The surface this binder covers on a bacterial RusA family crossover junction endodeoxyribonuclease runs from the side of a helix, across neighbouring strands, to a polar loop. It mixes hydrophobic side chains with charges of both signs.

The target sequence is: MKLIQVDIRNYGDFNLEEVRIKFVVPGQPKAKQSPRWSGHHMYTAKETVNYETYAKEMFVISYPDFVPLEGPLAMTLTAWLMIPKSTSKKKAKLMVERIIRPDKKPDWVNISSAICDALERLAYKNDSQIVTAVFHKFYSHQPRLEIEITGAKI

The starting design, a helical minibinder of 88 residues, is: MSKKDLEKMSKEERIELMKDKTVKYLEVIKEVLLKKKKKYDLEQIVAIVMSQLAMEFGEDELVRELREFVVEQAKEFLKEAEEELEEE

The two are predicted to dock like this:
């Protein structure tokens, strides 16, 4: 690749701030294949909700009748994991300040896989449109998954 | 609103904004419940509103302190939504 082609920024150096989707999925972020038969991690069978389906519901609440985005997109996922109940006050403060961060499951690949599947044909036609992805994992007293999508819109 | 805009607000101004947002989120949820004939229980509605507040206001301790207000507003909106479904 010649330097001239890189210098003109033809590889999609457009304004990604034109299109924004931002919504939240309440609760502890979960992997696409979360344990279904682990009794201590499941609610009643009647009220058990597939996390992927729940994410679809939260998207529709935020964006009813949304027309799927076209073209290249950037996705940011921020997973806020529950601060364990037994955590000392000192450690919990560091967690809230994002100094101590979770290094445990669920893994970023599994969280992103679940969300990409949930949003297919809703927020975008296909996750191949996601050309930039960012993942953060933090602790919070309000566990949730935050999703933001930006892209070029002319 | 940006984080910088929020940092310039007094405690009282932030509380009033959070209460206003709570009512607005509940109205959106209520419209979805009525249109889709979908039922969420109180815990689910409170979780949605609290998560939305946390996303918009960050780790502001006032968000946690607002939970009681959110619970009371969610109860009122659930009653209204159930009554409207029965009248249809």
């Amino acid at each position: 690749m010649k330097l001239i082609q890189v210098d003109i920024r033809n590889y999609g150096d457009f304004n990604l701030e034109e299109v924004r989707i931002k919504f939240v999925v309440p609760g502890q972020p979960k992997a696409k294949q979360s344990p279904r038969w682990s009794g201590h991690h499941m609610y009643t069978a009647k009220e058990t909700v597939n996390y992927e389906t729940y994410a679809k519901e939260m998207f529709v609440i935020s964006y009813p009748d949304f027309v799927p985005l076209e073209g290249p997109l950037a996705m940011t996922l921020t997973a806020w994991l529950m601060i364990p109940k037994s955590t000392s006050k000192k450690k919990a403060k560091l967690m809230v300040e994002r100094i101590i961060r979770p290094d445990k499951k669920p893994d970023w690949v599994n969280i992103s896989s679940a969300i990409c599947d949930a949003l297919e044909r809703l927020a975008y036609k296909n996750d191949s449109q996601i050309v930039t992805a960012v993942f953060h994992k933090f602790y919070s007293h309000q566990p949730r998954l935050e999703i933001e999508i930006t892209g070029a819109k002319i | 609103m940006s984080k910088k805009d929020l940092e310039k607000m007094s405690k009282e101004e932030r509380i009033e904004l959070m209460k206003d947002k709570t009512v607005k989120y509940l109205e959106v949820i209520k419209e979805v419940l009525l249109k889709k004939k979908k039922k969420y229980d109180l815990e689910q509605i409170v979780a949605i509103v609290m998560s939305q507040l946390a996303m918009e206001f960050g780790e502001d301790e006032l968000v946690r302190e607002l939970r009681e207000f959110v619970v009371e507003q969610a109860k009122e909106f659930l009653k209204e939504a159930e009554e409207e479904l029965e009248e249809e």

Every structure and outcome here is a model's prediction, not an experimental result. The binder's third helix lies across target Val24, Pro26, Gln142 and Arg144. Each candidate mutates the incumbent, the best binder so far, and is compared with it.

Binder Glu59, in the loop after helix 3, rests against target Trp80 and Val96, hydrogen-bonds to Ser140 and forms a salt bridge with Arg144. What is your verdict on p.Glu59Ala: a help, a hindrance, or neither? Neither, really, the model predicts. Alanine makes no lasting contact, which suggests that the glutamate's interactions barely repay the cost of taking its charge out of water. The starting design remains the incumbent.

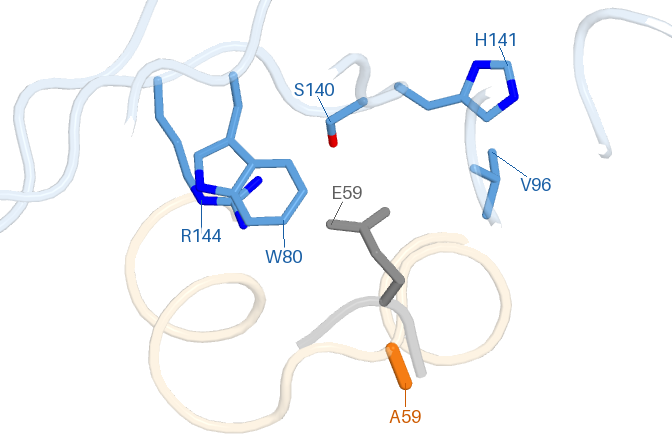
The mutation p.Glu59Ala, with the old side chain gray, the new one orange, and target residues including Trp80, Ser140 and Arg144 blue. In every panel, a dashed line is a polar contact in that particular model; the text counts only contacts that most of the models share.

Binder Ala54, on helix 3, nestles against target Gln142 and Arg144. Will the target be bound less tightly after p.Ala54Lys? Yes, far less tightly, by prediction. The model cannot settle on a bound arrangement, plausibly because a long, positive side chain fits poorly into a small space beside an arginine.

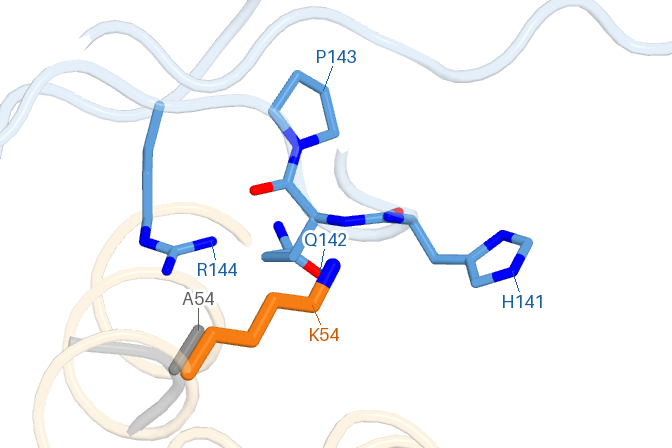
The p.Ala54Lys candidate laid onto the incumbent's pose, near target Gln142 and Arg144.

Binder Ala47 grazes target Pro26 and Gln142, binder Ile48 meets target Pro26 and Met58, and binder Gln52 touches target Val24. If the binder carried p.Ala47Leu, p.Ile48Leu and p.Gln52Glu on helix 3, plus p.Glu59Lys at the salt bridge to target Arg144, would binding get stronger? No, it is predicted to weaken sharply instead. No reliable complex emerges, and this result alone cannot divide the blame.

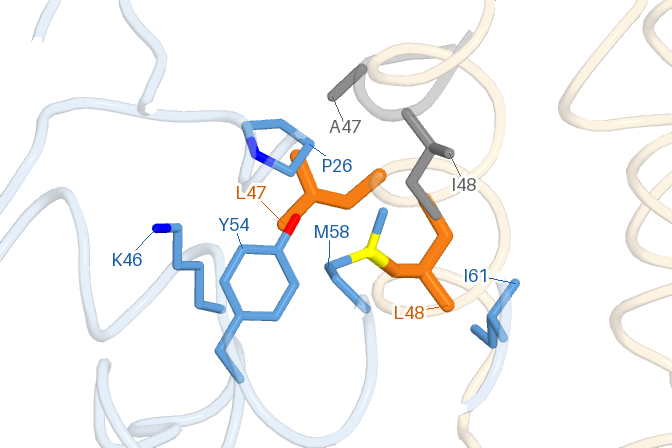
The mutations p.Ile48Leu and p.Ala47Leu, with target Pro26, Tyr54 and Met58.

Binder Tyr40, in the loop before helix 3, hydrogen-bonds to target Glu57 and leans on Met58 and Ile61. Binder Met50 and Arg64 touch target Gln142 and His141 respectively, while binder Phe77 has no regular partner. With p.Tyr40Leu, p.Met50Lys, p.Arg64Phe and p.Phe77Leu, is binding tightened or loosened? Loosened, by the look of the prediction. The binder shifts, and of the new side chains only Lys50 holds a contact, still with target Gln142. Losing the tyrosine's interactions may contribute, though that mutation is not isolated.

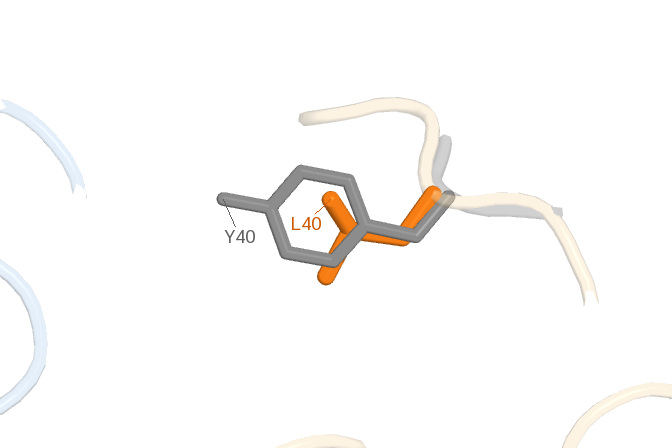
The mutation p.Tyr40Leu, with the old binder laid onto the new pose and no target residue near enough to draw.

Would you expect p.Glu59Lys alone, replacing the partner of target Ser140 and Arg144, to loosen the binder's hold? Yes, the predicted hold loosens greatly, and no convincing placement is found. Since alanine is tolerated, the trouble probably lies in what lysine adds: length and positive charge near target Arg144. This could be enough to explain the earlier candidate that includes it.

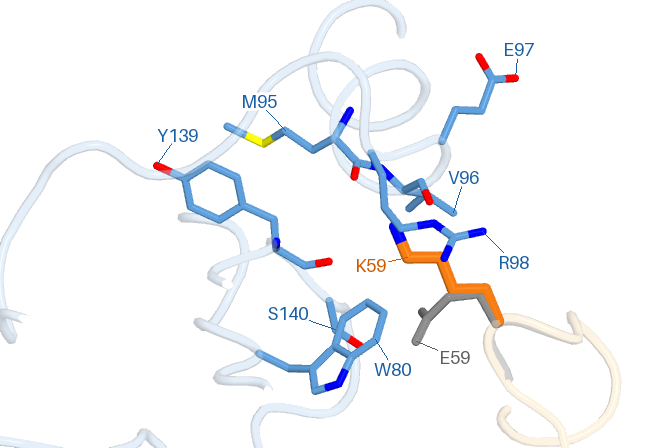
The p.Glu59Lys candidate laid onto the incumbent's pose, near target Trp80, Val96 and Arg98.

Does p.Glu59Phe, which puts an aromatic ring where the glutamate meets target Trp80 and Val96, weaken binding? Yes, severely, according to the model, which again offers no trustworthy complex. Positive charge is thus not the only hazard here. A bulky ring may simply not fit.

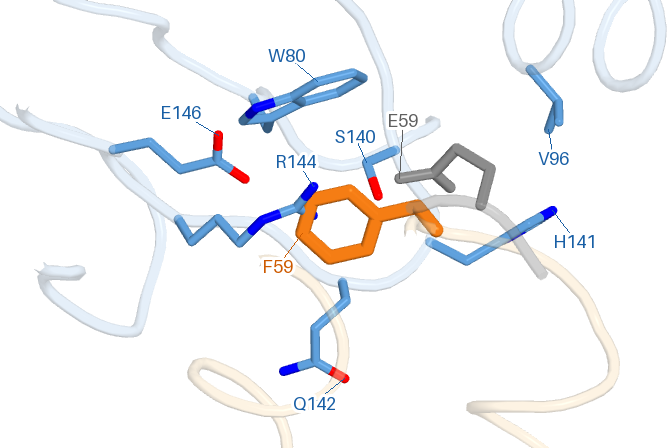
The p.Glu59Phe candidate laid onto the incumbent's pose, near target Trp80, Ser140 and Arg144.

On helix 3, binder Ala47 only brushes target Pro26 and Gln142. Is p.Ala47Asp a help, a hindrance, or neither? A help, the model predicts. Aspartate settles against target Pro26 and hydrogen-bonds to Gln142. Binder Ser51 also gains a hydrogen bond to that glutamine, although binder Gln52 leaves target Val24. The short polar side chain seems to reach an amide that alanine cannot bond with. This candidate becomes the incumbent.

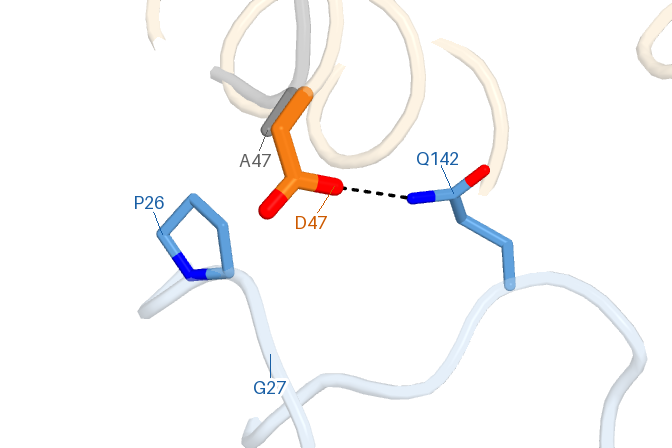
The mutation p.Ala47Asp, with target Pro26, Gly27 and Gln142.

Binder Ser51 sits among target Val24, Pro26 and Arg144 while bonding to Gln142, which binder Met50 and Ala54 also touch. Will the target be bound less tightly after p.Met50Leu, p.Ser51Phe and p.Ala54Glu, together with p.Glu59Asn at the salt bridge? Yes, much less tightly, by prediction. No dependable arrangement remains to inspect. Crowding from a ring in the serine's place is one possible cause among several.

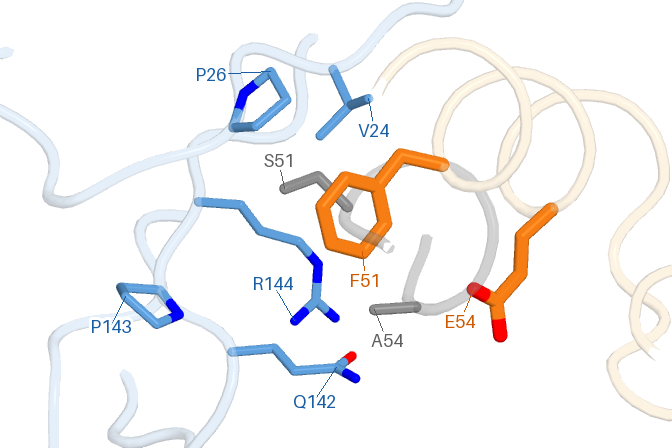
The mutations p.Ser51Phe and p.Ala54Glu, with target Val24, Pro26, Gln142 and Arg144.

Binder Val32, on helix 2, touches target Ile61, while binder Ala54 and Glu59 meet target Arg144, and binder Arg64 meets target His141. If the binder carried p.Val32Ser, p.Ala54Ile, p.Glu59Asp and p.Arg64Leu, would binding get stronger? No, it is expected to weaken instead. The binder moves: its Ile54 keeps the alanine's neighbours, but Asp59 has no stable partner, Ser32 and Leu64 only skim the surface, and Asp47 slips off target Pro26. Any of these changes might contribute.

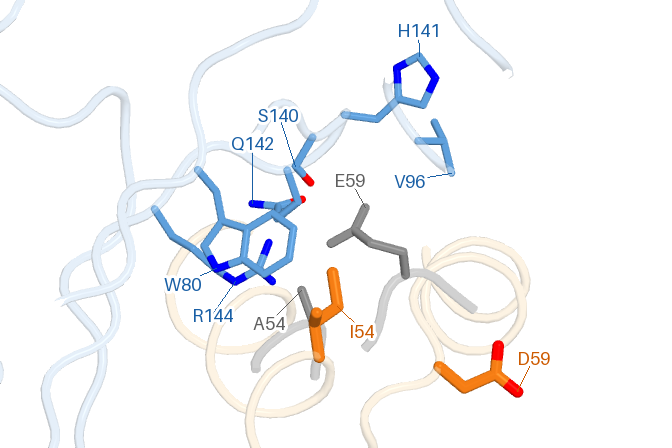
The mutations p.Ala54Ile and p.Glu59Asp, with target Trp80, Ser140, Gln142 and Arg144.

With p.Ala54Ile alone, at the spot facing target Gln142 and Arg144, is binding tightened or loosened? Loosened, in the model. Isoleucine touches both residues, but binder Met50 loses target Gln142, and binder Glu59 loses target Trp80 and Ser140. The branched side chain probably props the surfaces apart. Taken with the lysine result, this argues for keeping position 54 small.

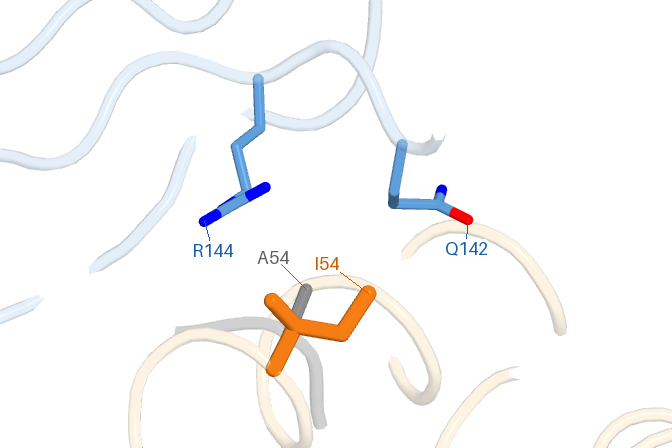
The mutation p.Ala54Ile, with target Gln142 and Arg144.

Binder Asp5, Lys36 and Gln73, on helices 1, 2 and 4, have no persistent target contact, whereas binder Val32 lies against target Ile61. Would you expect p.Asp5Glu, p.Val32Ser, p.Lys36Arg and p.Gln73Lys to loosen the hold? No, they are predicted to tighten it. Binder Ser32 still meets target Ile61, binder Arg36 grazes target Val60, and binder Arg64 gains a hydrogen bond to target His141. These contacts do not clearly explain the gain, and no single mutation can claim it. All four join Asp47 in the new incumbent.

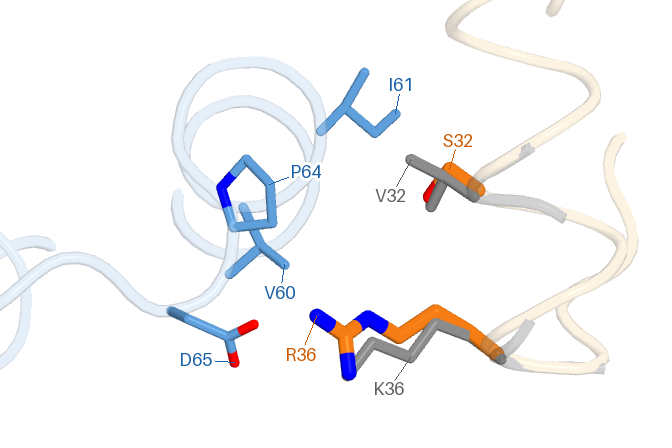
The mutations p.Val32Ser and p.Lys36Arg, with target Val60 and Ile61.

Binder Met55, on helix 3, lies across target strand residues Lys22, Phe23, Val24 and Glu146. Binder Tyr40 bonds to target Glu57, binder Gln44 skims target Tyr54, and binder Glu59 pairs with target Arg144. Does combining p.Tyr40Met, p.Gln44Glu, p.Met55Phe and p.Glu59Gln weaken binding? Yes, the predicted loss is large. Phe55 reaches further along the strands, but the binder shifts, its Met40 and Gln59 find no lasting partners, and its Met50 and Ala54 leave target Gln142. A broader contact at one spot apparently cannot offset losses elsewhere.

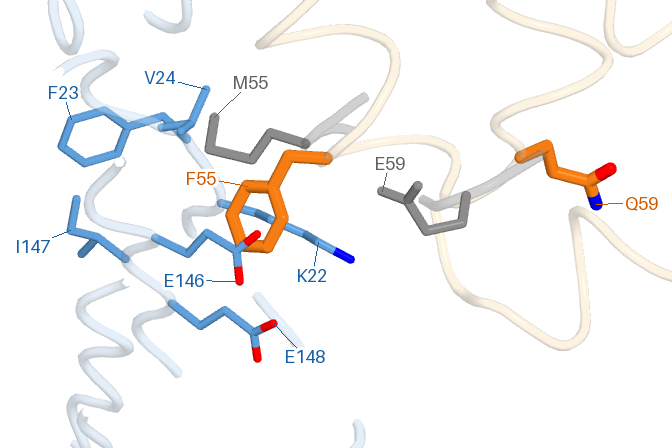
The mutations p.Met55Phe and p.Glu59Gln, with the old binder laid onto the new pose, near target Lys22, Phe23, Val24 and Glu146.

Binder Asp60, in the loop after helix 3, makes no consistent contact with the target. What is your verdict on p.Asp60Glu: a help, a hindrance, or neither? Neither, really, by prediction. The longer side chain reaches target Val96 and hydrogen-bonds to Ser140 and the backbone of His141. Meanwhile binder Arg64 loses its bond to that histidine, so the changes may cancel. The incumbent keeps Asp60.

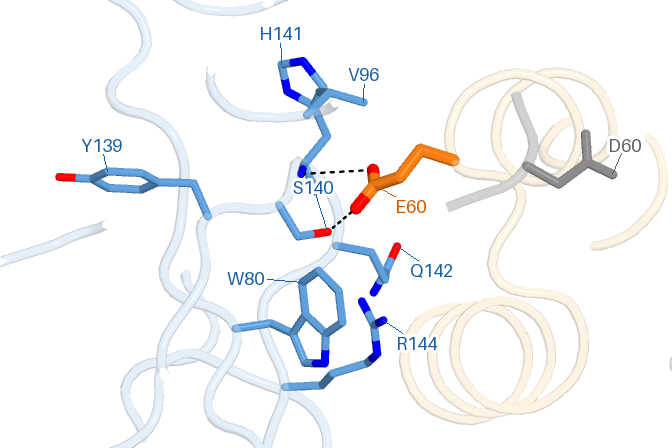
The mutation p.Asp60Glu, with the old binder laid onto the new pose, near target Val96, Ser140 and His141.

Binder Lys38, in a loop, forms a salt bridge with target Glu57, and binder Ile48 rests on target Pro26 and Met58. Binder Arg36 brushes target Val60, and binder Arg64 bonds to target His141. Will the target be bound less tightly after p.Arg36Glu, p.Lys38Pro, p.Ile48Tyr and p.Arg64Glu? Yes, less tightly, the model says. Tyrosine adds a contact with target Ile61, Glu64 touches the histidine without bonding, and Glu36 and Pro38 hold nothing. The binder repositions, with its Lys39 taking over the salt bridge. The larger ring or the stiffer loop might drive that move.

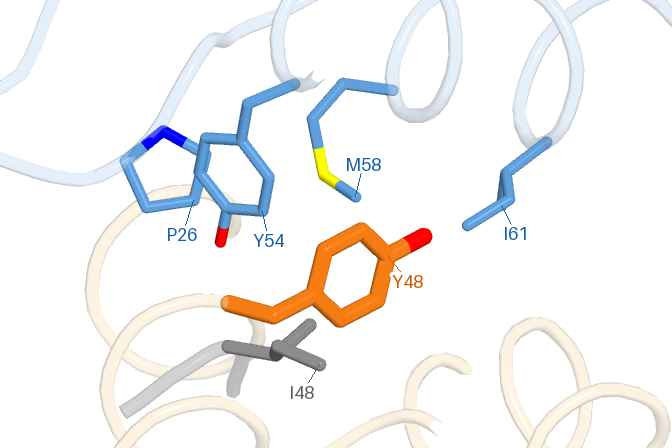
The mutation p.Ile48Tyr, with target Pro26, Tyr54, Met58 and Ile61.

If the binder carried p.Met55Ile, changing the residue that covers target Lys22, Phe23, Val24 and Glu146, would binding get stronger? No, computed binding would weaken greatly instead. Isoleucine retains only Val24 and Glu146, and binder Ser51 loses its hydrogen bond to target Gln142. Both side chains are hydrophobic, so methionine's reach and unbranched shape probably make the difference.

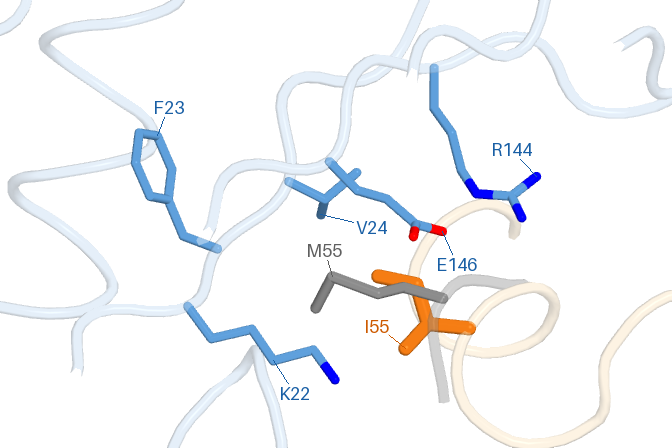
The mutation p.Met55Ile, with target Lys22, Phe23, Val24 and Glu146.

Binder Val28, on helix 2, just reaches target Ile61, while binder Met50, Met55 and Glu59 meet target Gln142, the strands and Arg144 respectively. With p.Val28Asn, p.Met50Tyr, p.Met55Glu and p.Glu59Arg, is binding tightened or loosened? Greatly loosened, by the look of the prediction. Binder Glu55 gains a salt bridge to target Lys22 but loses Phe23, binder Arg59 comes close to the like charge of target Arg98, and binder Arg64 lets go of target His141. Repulsion and a charge on a partly hydrophobic patch are both plausible costs.

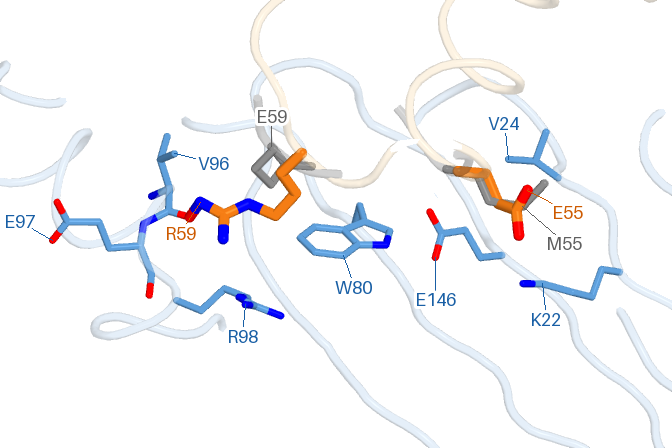
The mutations p.Met55Glu and p.Glu59Arg, with target Lys22, Val24, Trp80 and Arg98.

Binder Arg64, on helix 4, both touches and hydrogen-bonds to target His141. Does p.Arg64Leu weaken binding? No, predicted binding looks about the same. Leucine stays against the histidine, while binder Asp60 now meets target Ser140 and bonds to the His141 backbone, perhaps making up for the lost hydrogen bond. The incumbent stays.

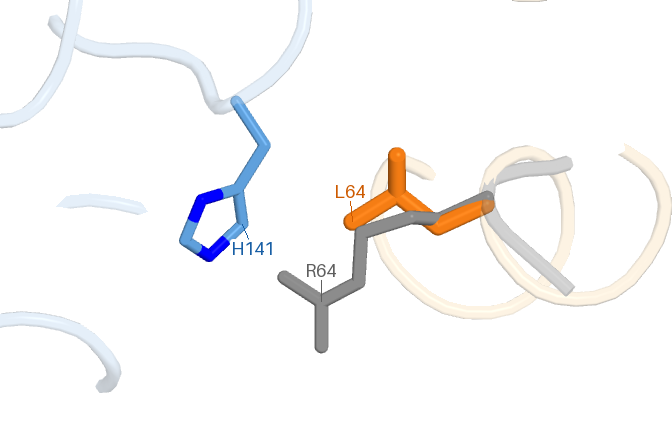
The mutation p.Arg64Leu, with target His141.

The best design overall carries p.Asp5Glu, p.Val32Ser, p.Lys36Arg, p.Ala47Asp and p.Gln73Lys. It is predicted to bind better than the start, with a confidently modelled interface.

Its sequence is: MSKKELEKMSKEERIELMKDKTVKYLEVIKESLLKRKKKYDLEQIVDIVMSQLAMEFGEDELVRELREFVVEKAKEFLKEAEEELEEE

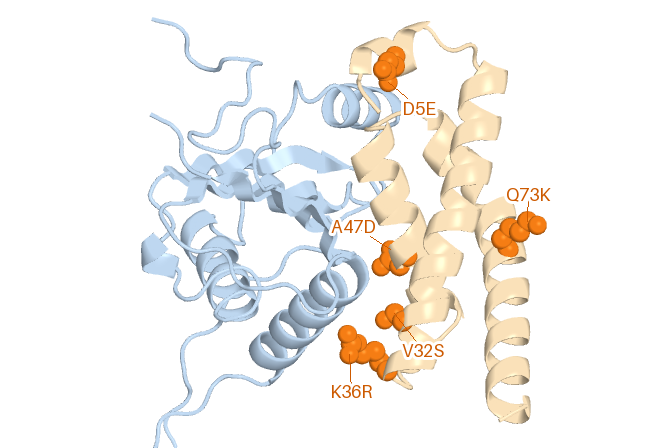
The final complex, with the target pale blue, the binder pale orange, and side chains that differ from the start as orange spheres.

The predictions favor a binder whose third helix fits closely between the target's strands and its Gln142 loop. That means aspartate at binder position 47 to bond with the glutamine, a small alanine at 54, and a long, flexible methionine at 55. Binder Ile48 and Ser51 complete this face, and binder Lys38 and Tyr40 hold target Glu57. These four look worth keeping, although they are only ever changed in combination.

At the edge, binder position 59 accepts glutamate or alanine, position 60 either acidic residue, and position 64 arginine or leucine. The predictions argue against bulk or positive charge at 54 and 59, near target Arg144, and against a branched isoleucine at 55. They also give little reward for new contacts that come at the expense of existing ones.